# Side-chain edits in a minibinder against an AraC effector-binding domain

The site on this AraC effector-binding domain-containing protein poses a mixed chemical problem. Its helices and loops place aromatic and other nonpolar groups among amides, hydroxyls and charges of both signs. A binder has to cover the nonpolar surface while leaving the polar groups with partners or access to water.

Target sequence: MNMNYETVNLCEMTVAGLLVRTTNENGRAMSDIGRVWEEFLKNDGYPAIKNKVNSKSIGLYTDYEGDFTKPYNFLACCEISEAGELPGKMVTKTIPAGTYAKFTVKGHVQRAVGEFWTNLWSMQLDRKYSCDFEEYQNNSGDMDHQEIHIYIALNE

Starting binder, 91 residues: MTLLEKLKELLDVAASSKATDEDVLEVAKKHGFDLDKEIEALKEIAAELKALENEAEEQGEKDLEDKFFELKHYVMFAIAKFQKVAKAARQ

Modelled complex:
């Protein structure tokens, strides 16, 4: 997998979605994240959010207890224009303005993203561990040929 | 204690979200493991699991492909944790 990235500066984003606390221990994250995505994509989830900024969906990693080896929160979410009334048990989170490493990942959604993370863990990237997120471009219905932009927060 | 039992203890502590880098290092020292050597051995296992995953995909064996992916993912997490612990021990 190509692990090239460009360094980008992002403005603050507000997102809304469904939250789960999980760990990478014993593959727990794969199960918990898959389940929260399934729930988020139901008719009373993502489609019910009224103030979406665009058609993209976001997998957000935040509230780290430390590094990738410790617990964190995951949100299946999307960008919203402002906080407001949300469906069900959704919460809002802020993705901070700052410097990020932007990776472009293509392929099968689950396998390409999973392979990305295992490669990233072995890299010597100077990660901030504030917020990291996957932005699903949603420009294809083919699960085997998706484009995902992955943003990793860097220390500055 | 057998080699297999020693390896299981090391892998279990490394995979624990509650274990510190020092906990992992202590278990490695207790049993005489060289983390750099174990990292290289795990990388070979990960490469074999990737090859098996690719073979299962080519033959349309979806359940088997998923199992190899999951095993590889577990091994890659252990590699990354050992690399972190080994780096911290040098500092």
């Amino acid at each position: 997998m190509n692990m090239n990235y460009e360094t980008v500066n992002l403005c603050e984003m507000t997102v809304a979605g469904l939250l789960v606390r999980t760990t990478n221990e014993n593959g727990r994250a794969m199960s918990d994240i898959g389940r929260v995505w399934e729930e988020f994509l139901k008719n009373d989830g993502y489609p019910a959010i009224k103030n979406k900024v665009n058609s993209k969906s976001i997998g957000l990693y935040t509230d780290y207890e430390g590094d990738f080896t410790k617990p964190y929160n995951f949100l299946a979410c999307c960008e919203i224009s402002e906080a407001g009334e949300l469906p069900g048990k959704m919460v809002t989170k802020t993705i901070p303005a700052g410097t990020y490493a932007k990776f472009t990942v293509k392929g099968h959604v689950q396998r390409a993203v999973g392979e990305f993370w295992t490669n990233l863990w072995s890299m010597q990237l100077d990660r901030k561990y504030s917020c990291d997120f996957e932005e699903y471009q949603n420009n294809s219905g083919d699960m085997d040929h998706q484009e995902i932009h992955i943003y990793i927060a860097l220390n500055e | 204690m057998t080699l297999l039992e020693k390896l299981k203890e090391l892998l279990d502590v490394a995979a624990s979200s509650k274990a510190t880098d020092e906990d992992v290092l202590e278990v490695a020292k207790k049993h005489g493991f060289d983390l750099d050597k174990e990292i290289e051995a795990l990388k070979e296992i990960a490469a074999e699991l990737k090859a098996l995953e690719n073979e299962a995909e080519e033959q349309g064996e979806k359940d088997l492909e998923d199992k190899f992916f999951e095993l590889k993912h577990y091994v890659m997490f252990a590699i990354a944790k050992f690399q972190k612990v080994a780096k911290a021990a040098r500092q």

All structures and effects on binding described here come from computational prediction, not laboratory measurement. Each candidate carries one or more edits to the binder and is compared with the template, the best design so far.

## Helix 4 and the target's aromatic patch

Swap in A15K, K18R and A80T, and the binder is predicted to end up far weaker. In the template, Ala15 and Lys18 only graze the target, while Ala80 in helix 4 rests against target Phe68 and Trp121. The candidate has no reliably placed complex. A branched, polar threonine may fit poorly against those rings, but the three effects cannot be separated.

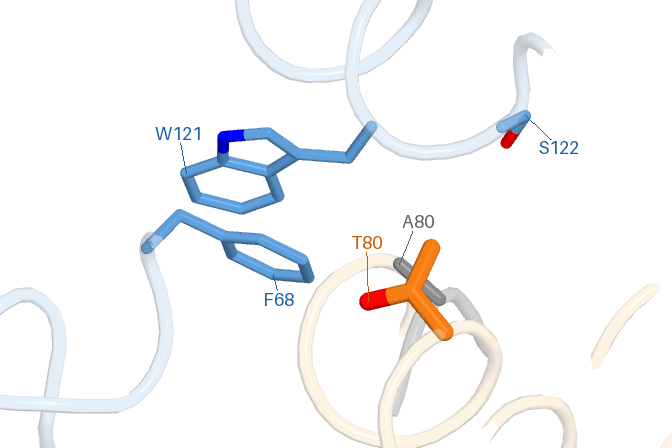
A80T beside target Phe68, Trp121 and Ser122, with the old side chain gray, the new one orange and target residues blue. Each close-up shows one of several predicted models, with close polar atoms joined by dashes; the text goes by what most predictions agree on, which may be fewer bonds.

Against the target, the F77A candidate is modelled to perform far worse than the template. Binder Phe77 lies against target Asn24, Phe68, Thr69 and Trp121, and with alanine no convincing binding mode emerges. A methyl group probably leaves most of the ring's space empty.

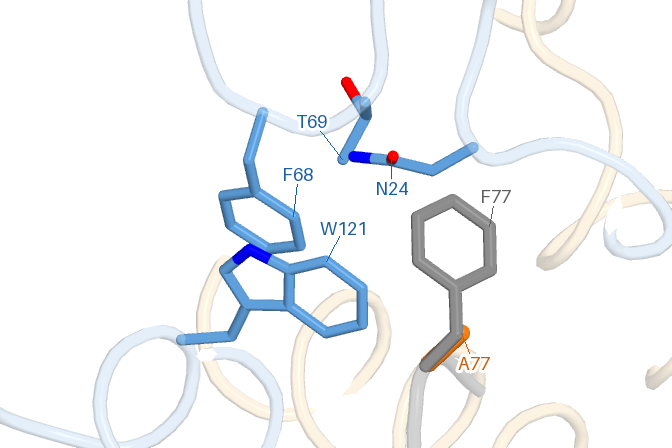
F77A laid onto the template's pose, with target Asn24, Phe68, Thr69 and Trp121.

## Charged and nonpolar contacts along helix 4

For E65R, predicted affinity is about level, and the template stays. Binder Glu65 forms a salt bridge with target Arg111, whereas arginine touches that residue despite their like charges. Binder Asp66 also loses its bridge to target Arg111, but binder Glu57 gains one, which may compensate.

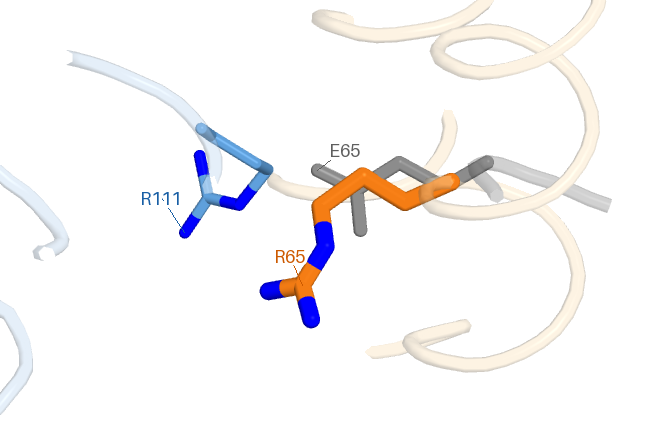
E65R beside target Arg111.

The A80L candidate is expected to show far weaker binding than the template. Alanine fits against target Phe68 and Trp121, while the leucine variant cannot be placed with confidence. Leucine is also nonpolar, so size is the likely difficulty, a reading consistent with the threonine-containing candidate.

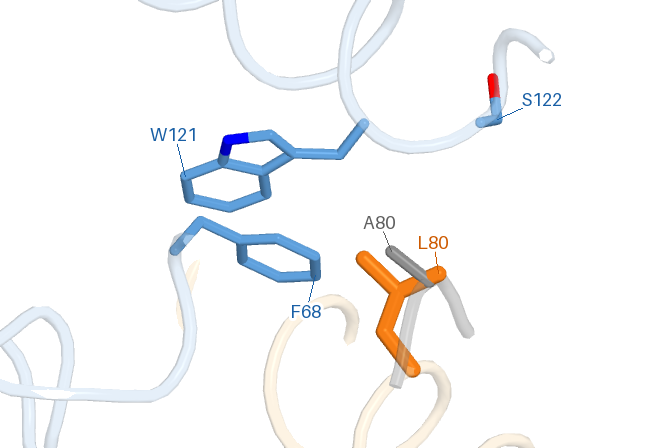
A80L beside target Phe68, Trp121 and Ser122.

## Positions facing the target's loops

With Y74E, binding is expected to increase greatly, and this candidate becomes the template. Tyr74 in helix 4 only brushes target Asn26, and glutamate is similarly peripheral, near target Asn26 and Gly27. New contacts arise elsewhere: binder Phe69, His73 and Phe77 reach target Met30, Gly114 and Glu25, respectively. Removing the bulky ring may let the helix settle more closely.

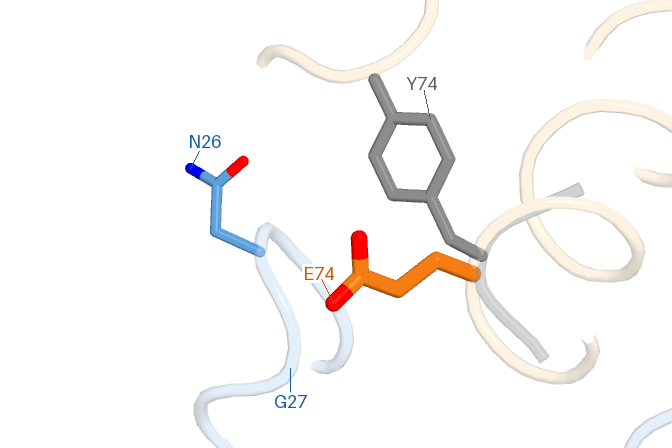
Y74E beside target Asn26 and Gly27.

Swap in K81R and the modelled binder ends up far stronger, so the edit is carried forward. Lysine bridges to target Glu25 and leans on target Thr69. Arginine keeps only the latter contact and approaches the like charge of target Lys70. Binder Phe77 loses touch with target Glu25, while binder Ser17 gains a hydrogen bond to that residue and a contact with target Thr23. Better seating of the binder's loop may explain what the local contacts do not.

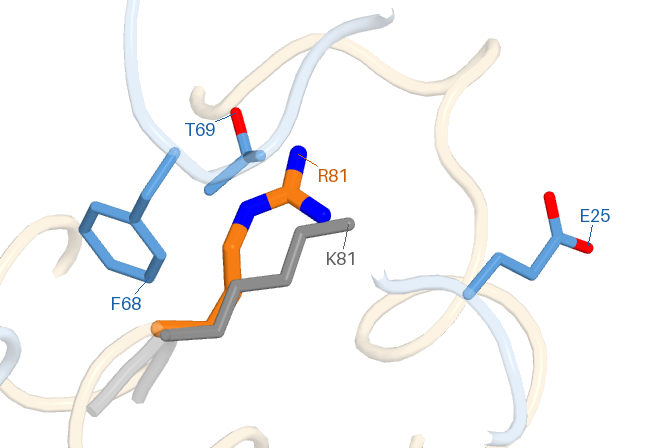
K81R beside target Glu25, Phe68 and Thr69.

The A15K candidate is predicted to perform worse than the template. At this helix 1 position, alanine and lysine both just skim target Glu25 and Asn26, with no salt bridge from the added charge. The contacts do not explain the decline.

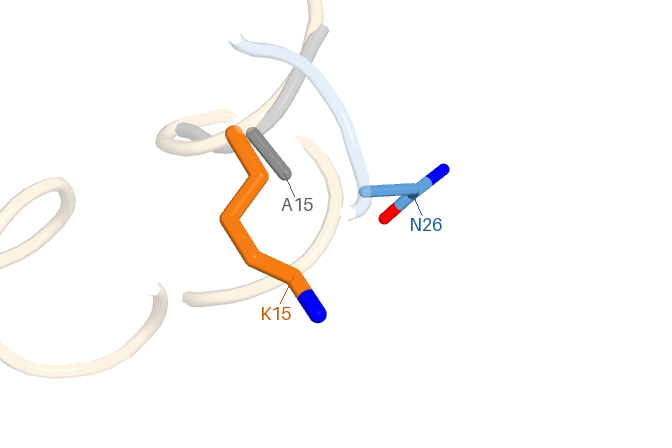
A15K beside target Asn26.

Computed affinity for A15Q is essentially flat, and alanine is retained. Glutamine replaces a glancing contact with a hydrogen bond to the backbone of target Asn26. At the edge of an interface, such a bond may do little more than replace one to water.

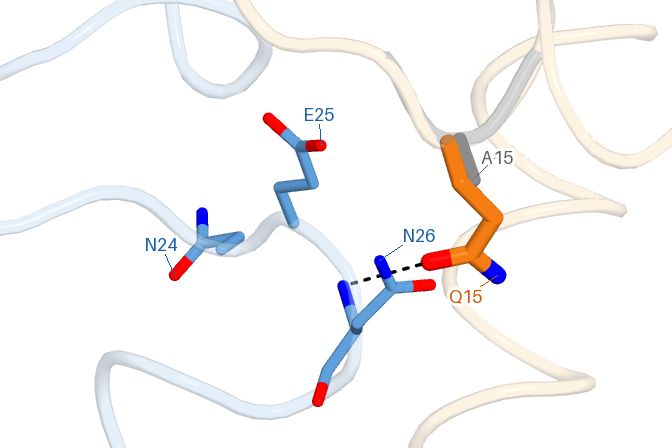
A15Q beside target Asn24, Glu25 and Asn26.

## Contacts around the target's helices

The candidate combining K18R, D66E and E70Y is expected to bind on par with the template and is not adopted. Binder position 18 still only grazes target Lys70. Glu66 loses the salt bridge that aspartate makes with target Arg111, and Tyr70 lies against target Met30 as glutamate does. The edits may be individually neutral or may offset one another.

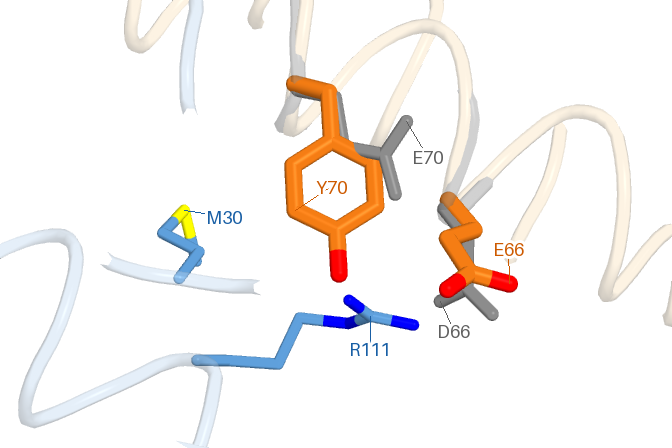
E70Y and D66E with target Met30 and Arg111.

Once Q83T is introduced, binding is expected to decrease. Gln83 in helix 4 hydrogen-bonds to target Ser122, whereas threonine makes no lasting contact. Although also polar, it is probably too short to span the gap.

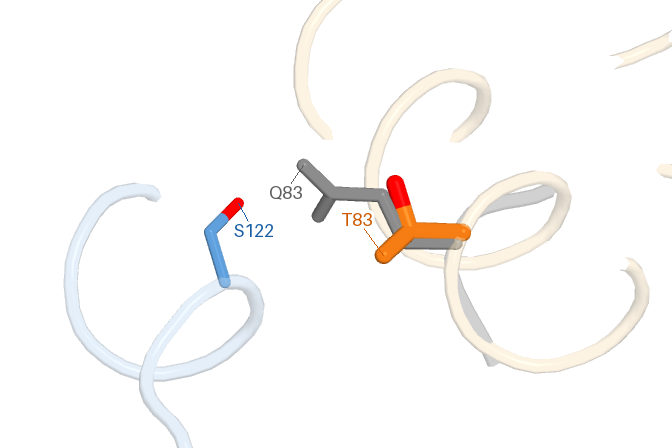
Q83T beside target Ser122.

Swap in F77I and predicted binding ends up far weaker. Isoleucine keeps the contact with target Trp121 but loses target Asn24, Phe68 and Thr69. Together with F77A, this suggests that nonpolar character is insufficient without the reach and flat shape of a ring.

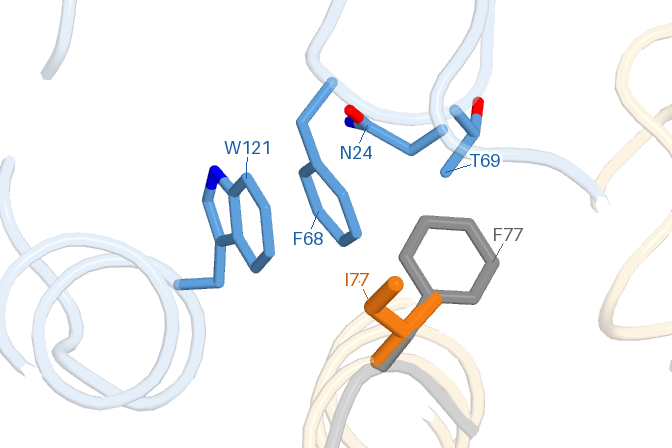
F77I among target Asn24, Phe68, Thr69 and Trp121.

Against the target, M76K is computed to perform better, and it joins the template. Met76 in helix 4 rests on target Thr118. Lysine preserves that contact and adds hydrogen bonds to target Thr118 and Asn119. Its hydrocarbon stem plausibly stands in for methionine while its amino group serves the polar surface.

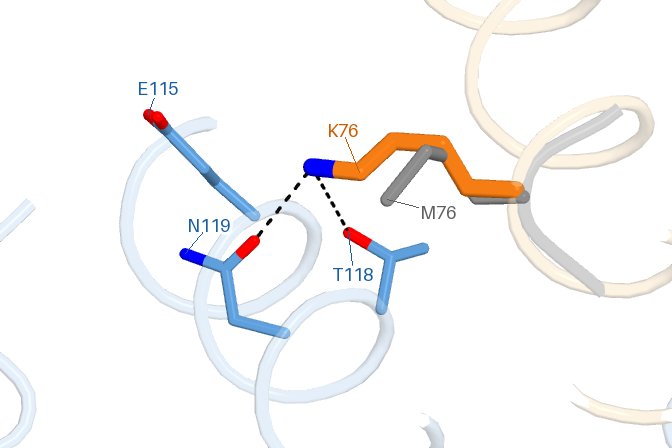
M76K beside target Glu115, Thr118 and Asn119.

## The binder's loop and the later turns of helix 4

For the reversal R81K, predicted affinity is sharply down, so arginine stays. Both side chains touch target Thr69. With lysine, binder Lys76 loses its hydrogen bond to target Thr118, although binder Asp21 also moves clear of the like-charged target Asp67. Arginine is thus favored in both directions, perhaps through its effect on how the whole binder sits.

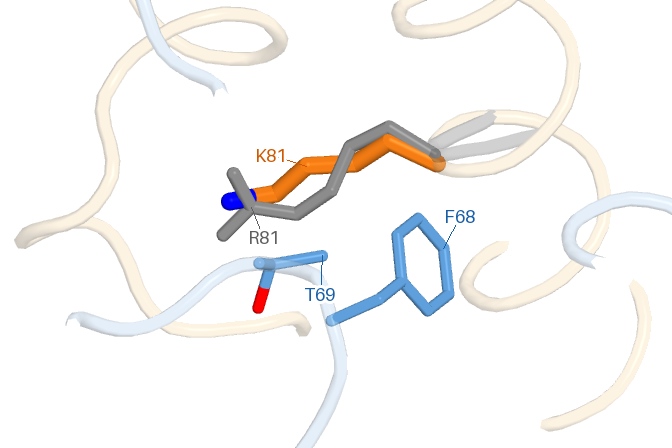
R81K beside target Phe68 and Thr69.

The candidate with T20Y, A78R and K87R is expected to bind more strongly, and all three edits are carried forward. In the binder's loop, Tyr20 lies against target Lys70, which threonine scarcely reaches. In helix 4, Arg78 hydrogen-bonds to target Asn26, where alanine has no stable contact, and Arg87 trades lysine's hydrogen bond to target Gln124 for simple packing. The larger side chains may widen the interface, but no single edit can be credited.

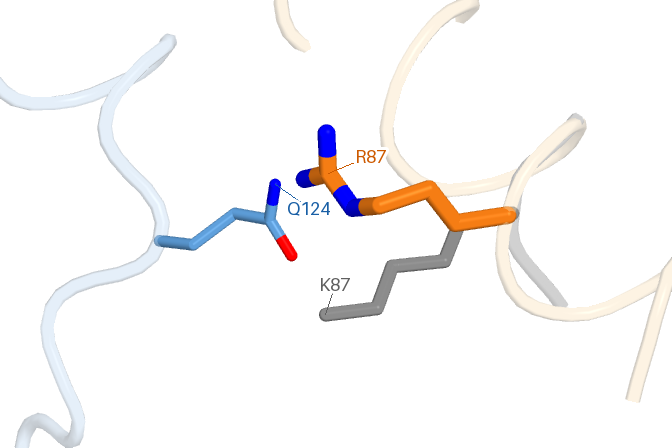
K87R beside target Gln124.

With S16D, D66E and F77Y, binding is expected to stay level, and the template is unchanged. Binder Asp16 brings a like charge near target Glu25, which serine only brushes, and binder Glu66 again lacks the bridge to target Arg111. Binder Tyr77 loses target Thr69 but retains target Asn24, Phe68 and Trp121. Another aromatic ring appears tolerable there, at least in this combination.

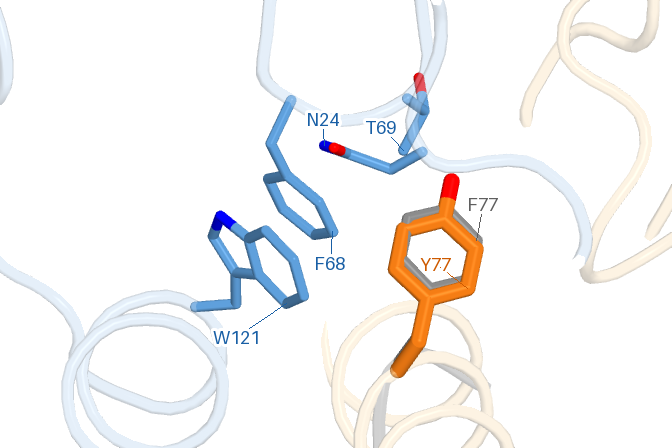
F77Y among target Asn24, Phe68, Thr69 and Trp121.

## The surface around target Arg111

Swap in F69K and the binder is predicted to become far weaker. Phe69 in helix 4 covers target Arg111 and Gly114, and the lysine variant yields no dependable complex. Glycine leaves backbone exposed for a ring to lie on. Lysine probably forfeits that fit while bringing positive charge toward the arginine.

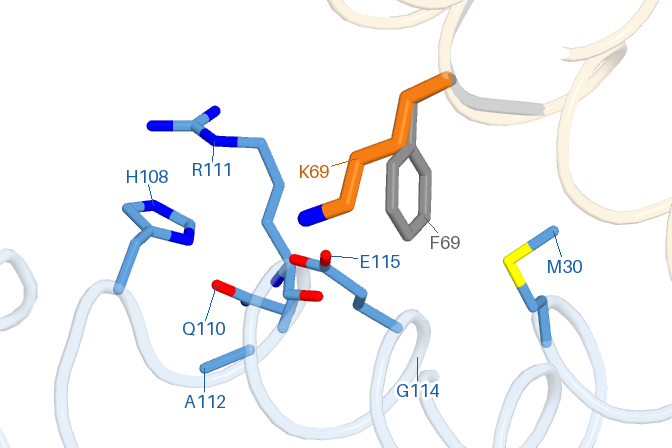
F69K laid onto the template's pose, with nearby target residues including Met30, Arg111, Gly114 and Glu115.

The F69E candidate is modelled to perform far worse than the template. Glutamate could in principle pair with target Arg111, yet no trustworthy arrangement replaces the ring's contacts. Since both charges fare poorly, loss of nonpolar packing is a likelier common cause than repulsion.

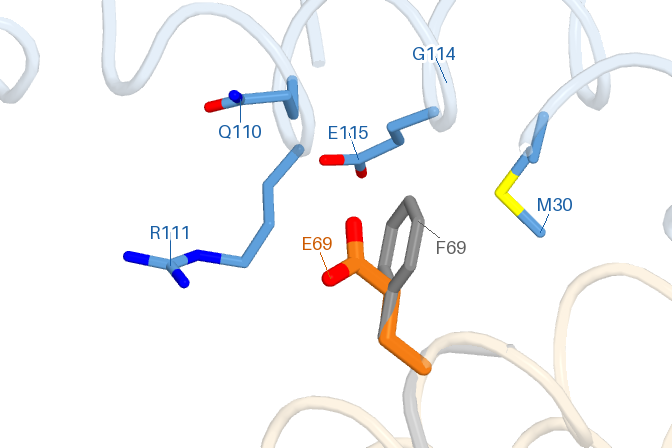
F69E laid onto the template's pose, with target Met30, Gln110, Arg111, Gly114 and Glu115.

Once E65D, D66P and I79E are combined, binding is expected to fall steeply. In the template, Glu65 and Asp66 both bridge to target Arg111, and Ile79 lightly touches target Ser122. The candidate's position on the target is uncertain. Proline may disrupt helix 4, aspartate shortens an acidic arm, and glutamate puts charge at a nonpolar position, so any of them could contribute.

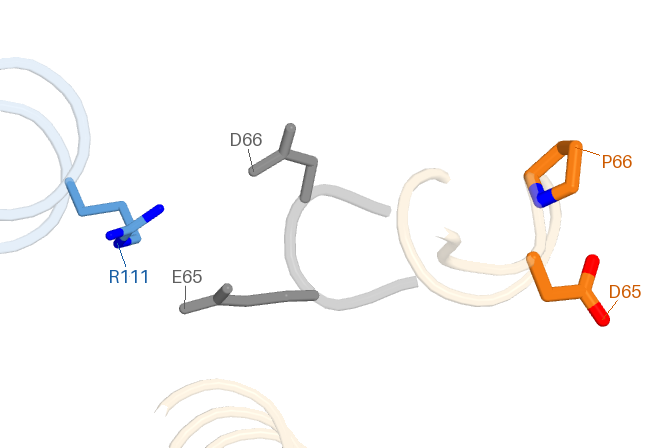
D66P and E65D laid onto the template's pose, with target Arg111.

## The whole interface

The best design carries T20Y, Y74E, M76K, A78R, K81R and K87R, and is predicted to bind far better than the start.

Its sequence: MTLLEKLKELLDVAASSKAYDEDVLEVAKKHGFDLDKEIEALKEIAAELKALENEAEEQGEKDLEDKFFELKHEVKFRIARFQKVARAARQ

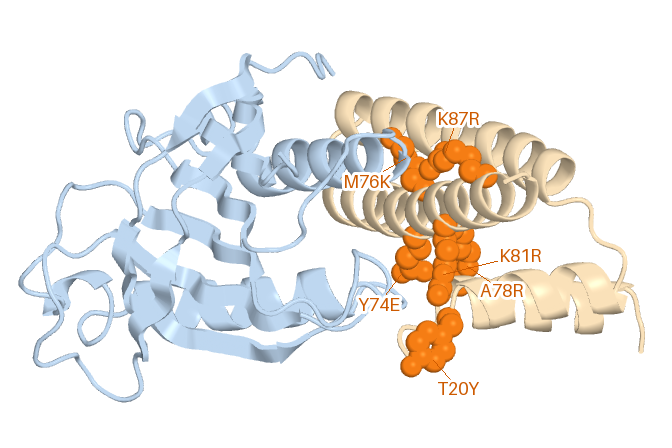
The final complex, with the target pale blue, the binder pale orange and side chains that differ from the start as orange spheres.

The predictions favor a binder helix with a closely fitted nonpolar face. This means phenylalanine at 69 over target Arg111 and Gly114, an aromatic ring at 77, and a small alanine at 80 against target Phe68 and Trp121. Around that face, they favor long polar side chains on the binder: Glu74, Lys76, Arg81 and Gln83, with Tyr20, Arg78 and Arg87 supported only as a group. Binder Ser17, Ala19, His73 and Lys84 also make contacts, though no edit tests them.

The salt bridge from binder Asp66 appears dispensable, and an extra hydrogen bond at the rim need not help. The predictions argue against charge at binder position 69, loss of the ring at 77, bulk at 80, tyrosine at 74, a shorter side chain at 83, and lysine at 15 or 81.